Fitting a helical minibinder to a leucine-rich repeat

The surface our binder covers is a row of beta strands and their neighboring loops on the leucine-rich repeat domain-containing protein from Longimicrobium terrae. It mixes hydrophobic and aromatic side chains with an acidic cluster and a few basic residues. The binder is a 63-residue minibinder that lays two helices across it.

Target sequence: MDPDEFGGTLVRISGLDEAAALSPDTEGVFVSAPSEALFATLAARLPGLRHIITDGNTGGVTDAAVAHLAALGSLETLDLEWSAITDASLAVLAGLPALQWVDLGSVAAVTAEGLNALRAARPNLEIET

Starting binder: MTVDEQIMLYILFKKMFKYIKKLGLYPEKEVDEIYRELMKEIADVKTPEEAIKLFEEYLKKLK

Computed backbone of the complex, before any changes:
């Protein structure tokens, strides 16, 4: 364990006030019950954000929420398991240049055809289902 | 524990819970609930050893 860890801890957030208070150097967040407004705040305040991890209470995450993430050019890790997105959001994900891992498990409105198109567009992207 | 280490453990635990669901030995809602409760605590874990111990504790809740 490196005791000199520098900027290294995921910051837990659960609401807009906490998202608004994040240091601009924040690399990753653990988000309770994410929402469109929360994603909009993260994208506006933290253009360098690398990781968005969730507690699995993602029913409020829609295509409108994911659209805000298009500006996150450094985003590597994104947890959308159990979310309410559709195949429309997969185009946004395909355009995230740094994205390396995404969880799309149990997303009822995402189709096998949409997932196959995403895999073809991003062959190095790990898609957890 | 670094952010990168936390992310690696998060992904590992997520993969393991998905595998547990595929085995079909437990109700899926119970597995999902236990997973979600674990994830609420994982952000506060300071070492890989603590994370593994926490994961083991939550697995024991499956009947």

Every structure and outcome here comes from computer prediction, and none from an experiment. Each step makes several binder mutations at once and is compared with the template, the best design so far. Mutations carry forward only when a step becomes the new template.

1. Q: What do Y10R, K14H, K15A and K18E do together in the first helix? A: They are predicted to weaken binding greatly. In the template, Y10 hydrogen bonds to target D79, and the lysines form salt bridges with target D79, E81, D103, E126 and E128. The mutant cannot be placed reliably, plausibly because it strips positive charge from this acidic patch and adds a glutamate.

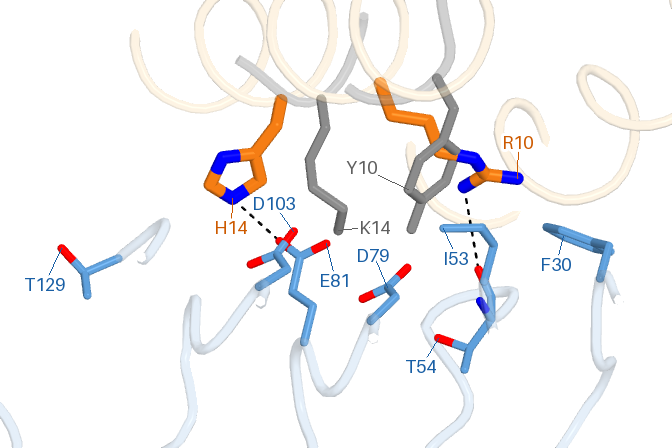
Y10R and K14H near target I53, D79, E81 and D103, with old side chains gray, new ones orange and target residues blue. Here and below, any dashes link polar atoms that lie close in one sampled model; the description keeps to bonds found in a majority of the models.

2. Q: How do D4N, K14R, K18Q and P48L fare? A: Predicted affinity is lower. N4 loses the salt bridge to target R50. R14 still pairs with target E81 and D103 but misses D79, while Q18 trades its salt bridges for a hydrogen bond to the backbone of target T129. Position 48 stays clear of the target, so lost charge pairing is the likely cost.

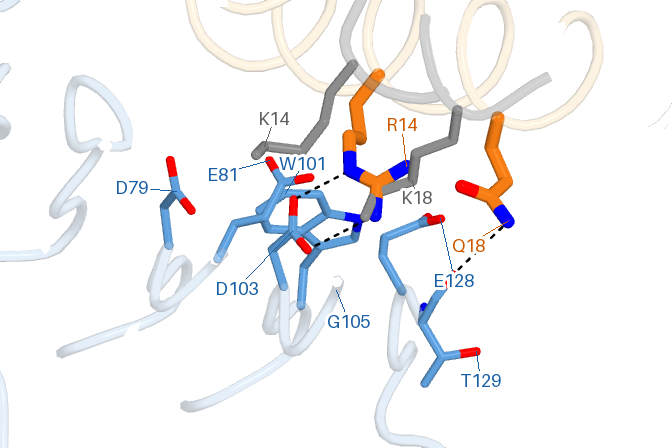
K14R and K18Q with target D79, E81, D103 and T129.

3. Q: What about two phenylalanines, D32F and P48F? A: Predicted affinity is about the same. In the second helix, F32 rests against target W82 just as the aspartate does, and position 48 finds no lasting partner. The added rings reach nothing new.

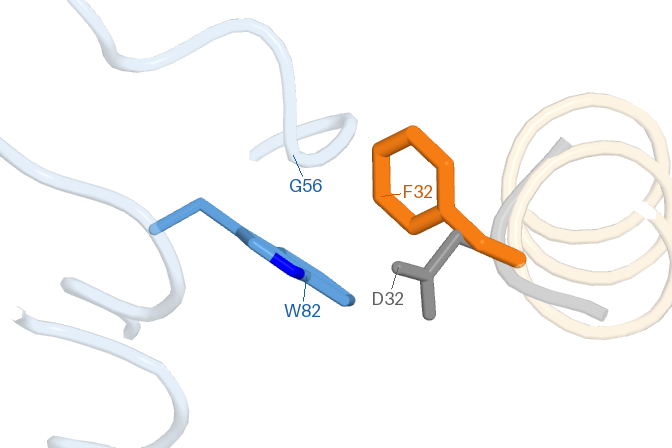
D32F beside target G56 and W82.

4. Q: What follows from E5Y, R36V, K40D and P48N? A: Binding is predicted to weaken. D40 gains a salt bridge with target R12, and Y5 meets target F6. However, V36 loses the arginine's hydrogen bond to the backbone of target G56, and binder M39 leaves target F30. Those losses along the second helix may outweigh the gains.

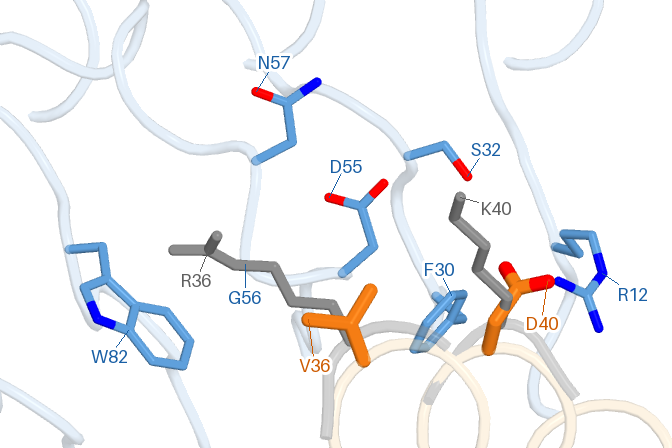
K40D and R36V with target R12, D55 and G56.

5. Q: Do E5D and P48E make a difference? A: Predicted binding hardly changes. Neither position holds on to the target, before or after. Binder Y10 gains a hydrogen bond to the backbone of target T54 and loses touch with target W101, with no evident net effect.

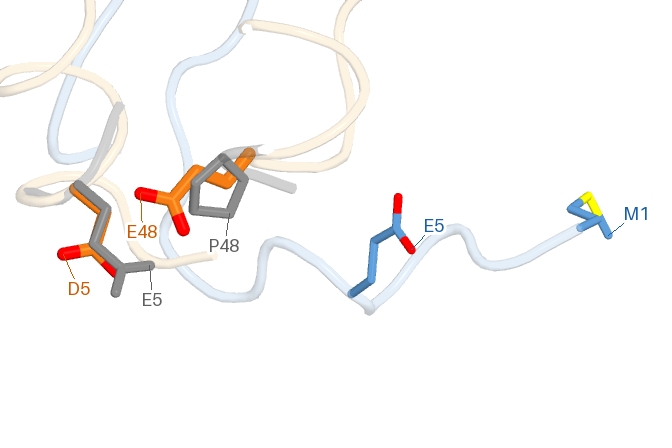
E5D and P48E, shown with target M1 and E5.

6. Q: How does the binder take I7M, Y10L, K14Q and K40R? A: Predicted affinity falls sharply. M7 and R40 keep their predecessors' contacts, but the leucine at position 10 gives up target I53, D79 and W101. Neutral Q14 can hydrogen bond to target D103 but cannot form salt bridges. The trouble probably lies at these last two positions.

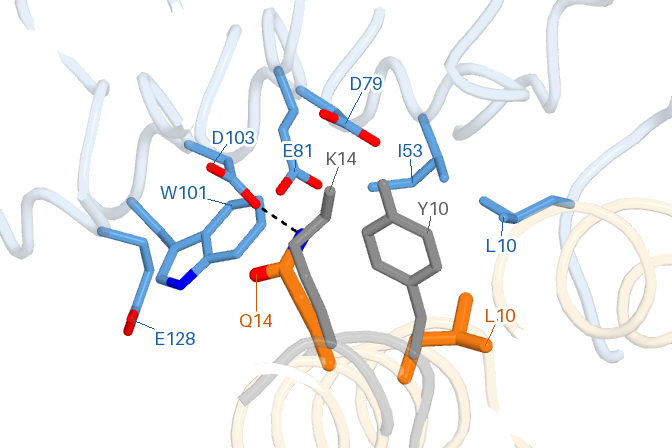
K14Q and Y10L with target I53, D79, E81, W101 and D103.

7. Q: What happens with M1L, V3I, K14P and K15R? A: A large loss of binding is predicted, and no dependable docked structure emerges. Proline is the natural suspect: it removes K14's salt bridges to the target's acidic patch and, lacking a backbone NH, tends to disrupt a helix. The other mutations cannot be judged separately.

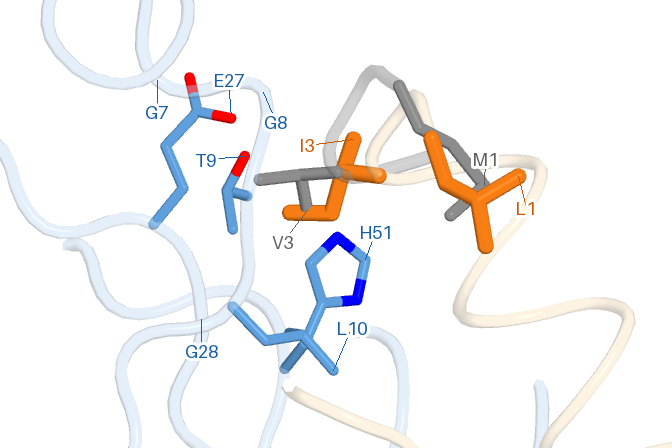
V3I and M1L near target G8, T9 and L10.

8. Q: Where do I7L, K14I, E41Q and D44Q lead? A: To much lower predicted affinity. L7 keeps target H51 and I53 but loses L10 and T77. I14 touches target W101 with no charge to offer the nearby acids, and Q44 loses the salt bridge to target R12. Binder Y10 also shifts off target D79, so both packing and polar contacts appear to suffer.

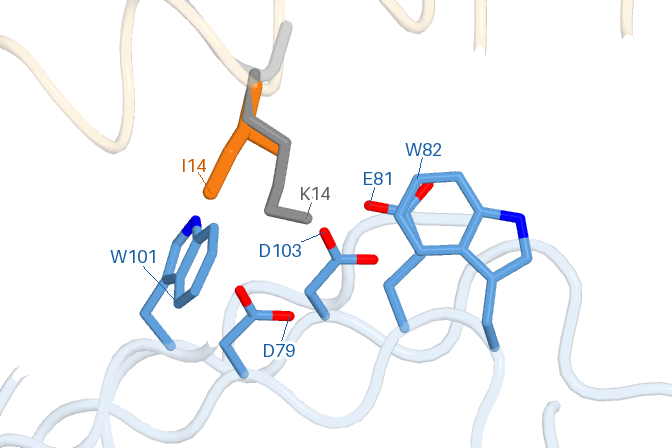
K14I among target D79, E81, W101 and D103.

9. Q: What is the effect of R36W and T47I? A: The pair is predicted to weaken binding. W36 lies against target D55 and G56 without the arginine's hydrogen bond, while loop position 47 stays out of the interface. Binder Y35 loses target W82, and Y10 and K14 shed some packing, suggesting that the bulky ring unsettles the fit.

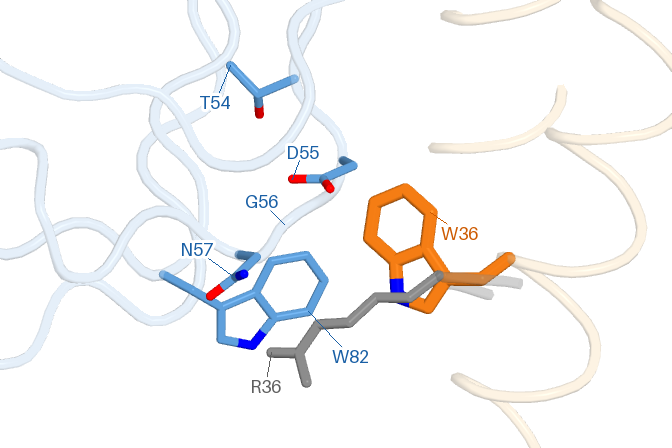
R36W with target D55, G56 and W82.

10. Q: How about V3L and M39I? A: These are predicted to strengthen binding, and this design becomes the template. V3 sits at target G8 and T9, whereas the longer leucine reaches T9, L10, E27, G28 and H51. In the second helix, I39 keeps target F30 and adds D55. Broader packing probably explains the gain, though the share of each mutation is unknown.

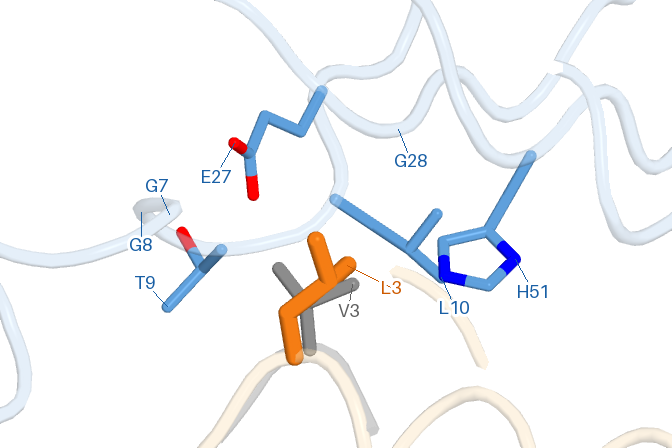
V3L with target T9, L10, E27, G28 and H51.

11. Q: What comes of I7T and I39F? A: Predicted affinity is far lower than the new template's. The smaller, more polar T7 keeps target H51 and T77 but loses the hydrophobic L10 and I53. F39 retains target F30 and drops D55. A poorly filled hydrophobic patch is a reasonable explanation.

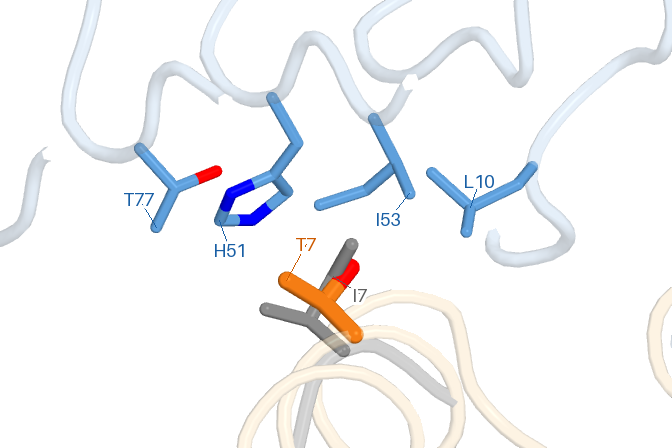
I7T against target L10, H51, I53 and T77.

12. Q: And I11M, K18R, R36Q and A43E? A: Binding is predicted to weaken substantially. M11 stays on target W101, and R18 keeps its salt bridges but loses target E128 and T129. E43 pairs with target R12 while leaving F30. Binder positions 32, 35 and 36 all come off target W82, which may cost more than the new salt bridge supplies.

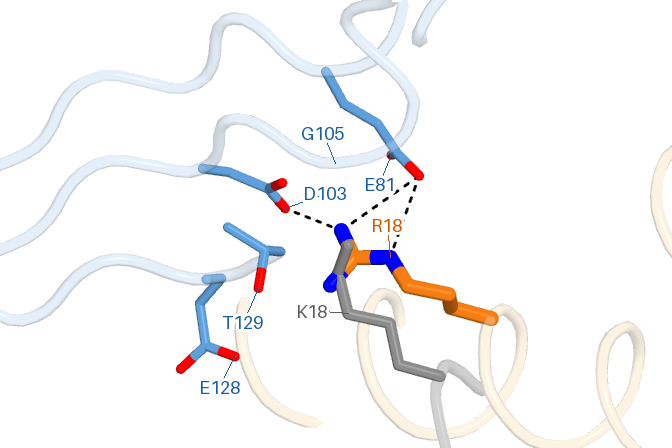
K18R with target E81, D103, E128 and T129.

13. Q: What do I7V, K18Y, I39F and E41Q bring? A: A steep drop in predicted affinity. Like threonine, V7 misses target L10 and I53, which suggests that size matters here as well as polarity. Y18 forfeits the salt bridges to target E81 and D103, and F39 only grazes target F30.

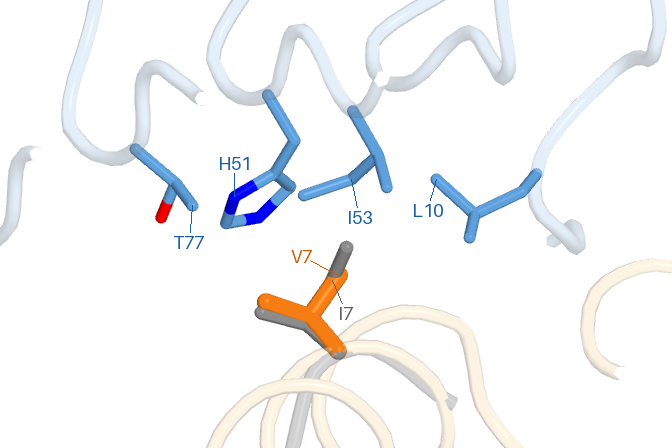
I7V against target L10, H51, I53 and T77.

14. Q: How do I7L, I11K, Y35A and R36N compare with the template? A: Predicted affinity goes down. L7 holds only target H51, although leucine is the same size as isoleucine, so shape seems to count too. K11 stays on target W101 and adds a hydrogen bond to T77. N36 still touches target W82, but the small A35 no longer reaches it.

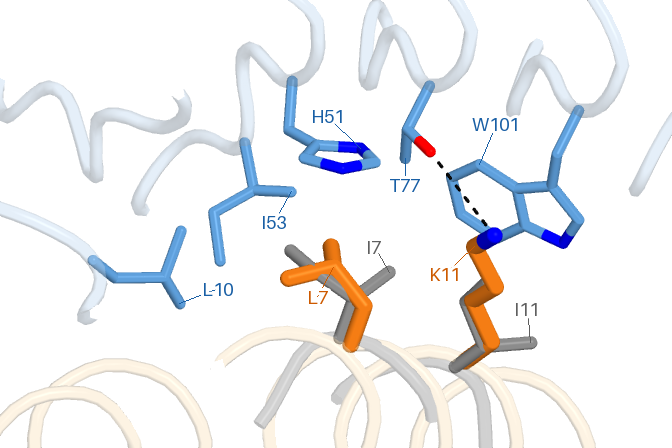
I7L and I11K with target H51, I53, T77 and W101.

15. Q: What results from K15N, K18H, K21V and I39Y? A: Binding is predicted to be much weaker. N15 hydrogen bonds to target W101 and E126, and H18 to target D103, but these seem poor substitutes for the lysines' salt bridges. Y39 scarcely meets target F30, and binder D32 ends up near the like-charged target E81.

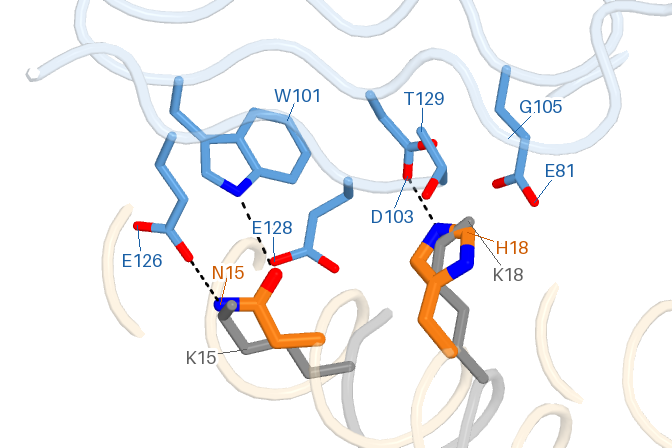
K18H and K15N with target E81, W101, D103, E126 and E128.

16. Q: What about L3N, K18R, I39L and D44E? A: Predicted affinity drops a long way. R18 and E44 both form salt bridges, so the charge pairing survives. N3, though, retreats to target G8 and loses the leucine's wide footprint, while L39 merely brushes target F30. Lost hydrophobic packing is the likelier cause.

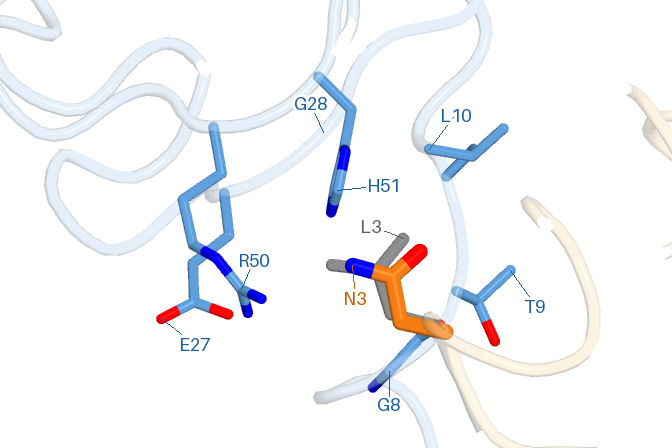
L3N with target G8, T9, L10, E27 and H51.

17. Q: How do D4P, K21N, A43R and D44N play out? A: They are predicted to weaken binding. P4 and N44 give up salt bridges to target R50 and R12, respectively. R43 still lies against target R12 and F30, but it puts a positive charge beside that arginine, probably turning attraction into repulsion.

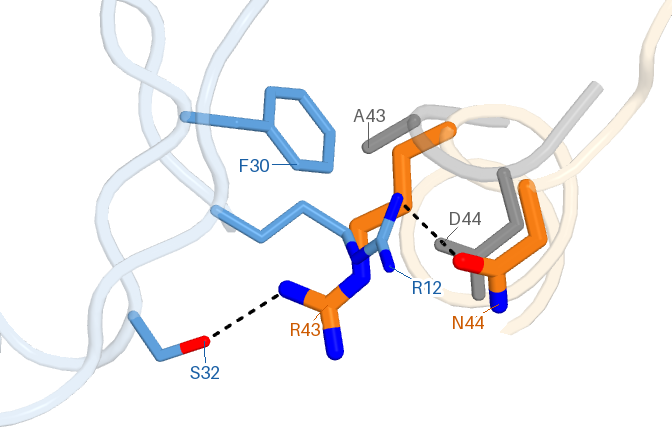
A43R and D44N near target R12 and F30.

18. Q: What do Y10I, Y26F, E30K and A43I do? A: Predicted affinity is higher, and this design becomes the template. I10 keeps target I53 but gives up W101 and the hydrogen bonds to T54 and D79. I43 meets target R12 and F30, as the alanine does, and binder F26 and K30 stay off the target. The contacts do not explain the gain; fuller packing at position 43 or a steadier fold are only possibilities.

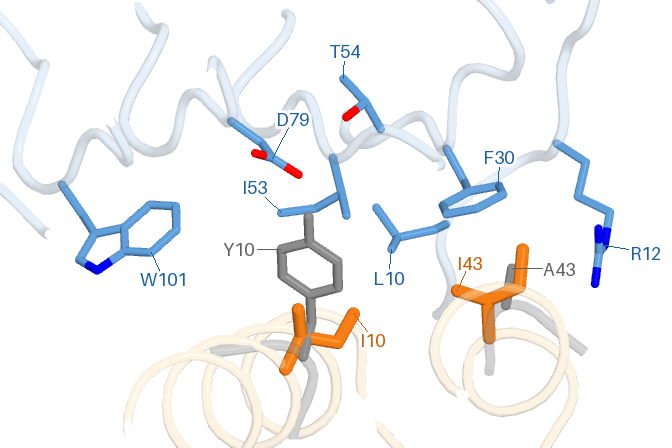
Y10I and A43I with target R12, F30, I53, D79 and W101.

The best design overall comes from step 18 and carries V3L, Y10I, Y26F, E30K, M39I and A43I. Its interface is modelled with confidence, and its predicted affinity is far higher than the starting binder's.

Final binder: MTLDEQIMLIILFKKMFKYIKKLGLFPEKKVDEIYRELIKEIIDVKTPEEAIKLFEEYLKKLK

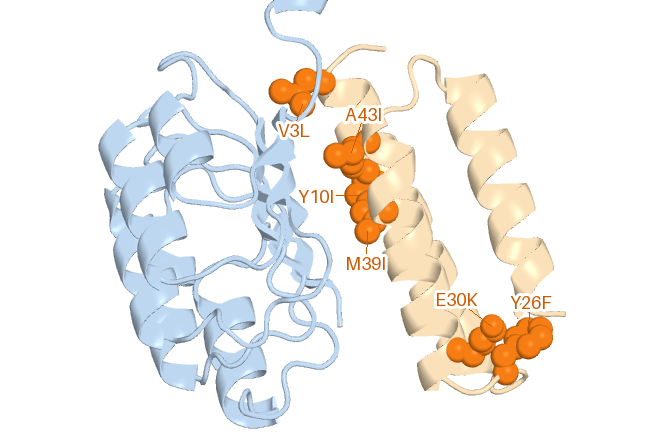
The final complex, with the target pale blue, the binder pale orange and side chains that differ from the start as orange spheres.

So what does this target want? No mutation is tested alone, but the predictions favor a clear pattern. The first helix needs hydrophobic side chains of suitable shape: leucine at 3 against target T9, L10 and H51, isoleucine at 7 against target L10, H51 and I53, and isoleucine at 11 on target W101. Position 10 can do without tyrosine's hydrogen bonds, with isoleucine on target I53. Lysines at 14, 15 and 18 match the acidic patch, and every step replacing one lowers predicted affinity, even when arginine comes in.

On the second helix, the predictions favor isoleucines at 39 and 43 over target F30, with positions 32, 35 and 36 covering target W82. Binder D4 and D44 complete the interface by pairing with target R50 and R12.

The predictions argue against shrinking or reshaping I7, neutralizing the lysines, placing proline mid-helix, putting an aromatic ring at 36 or 39, and setting a positive charge at 43 beside target R12.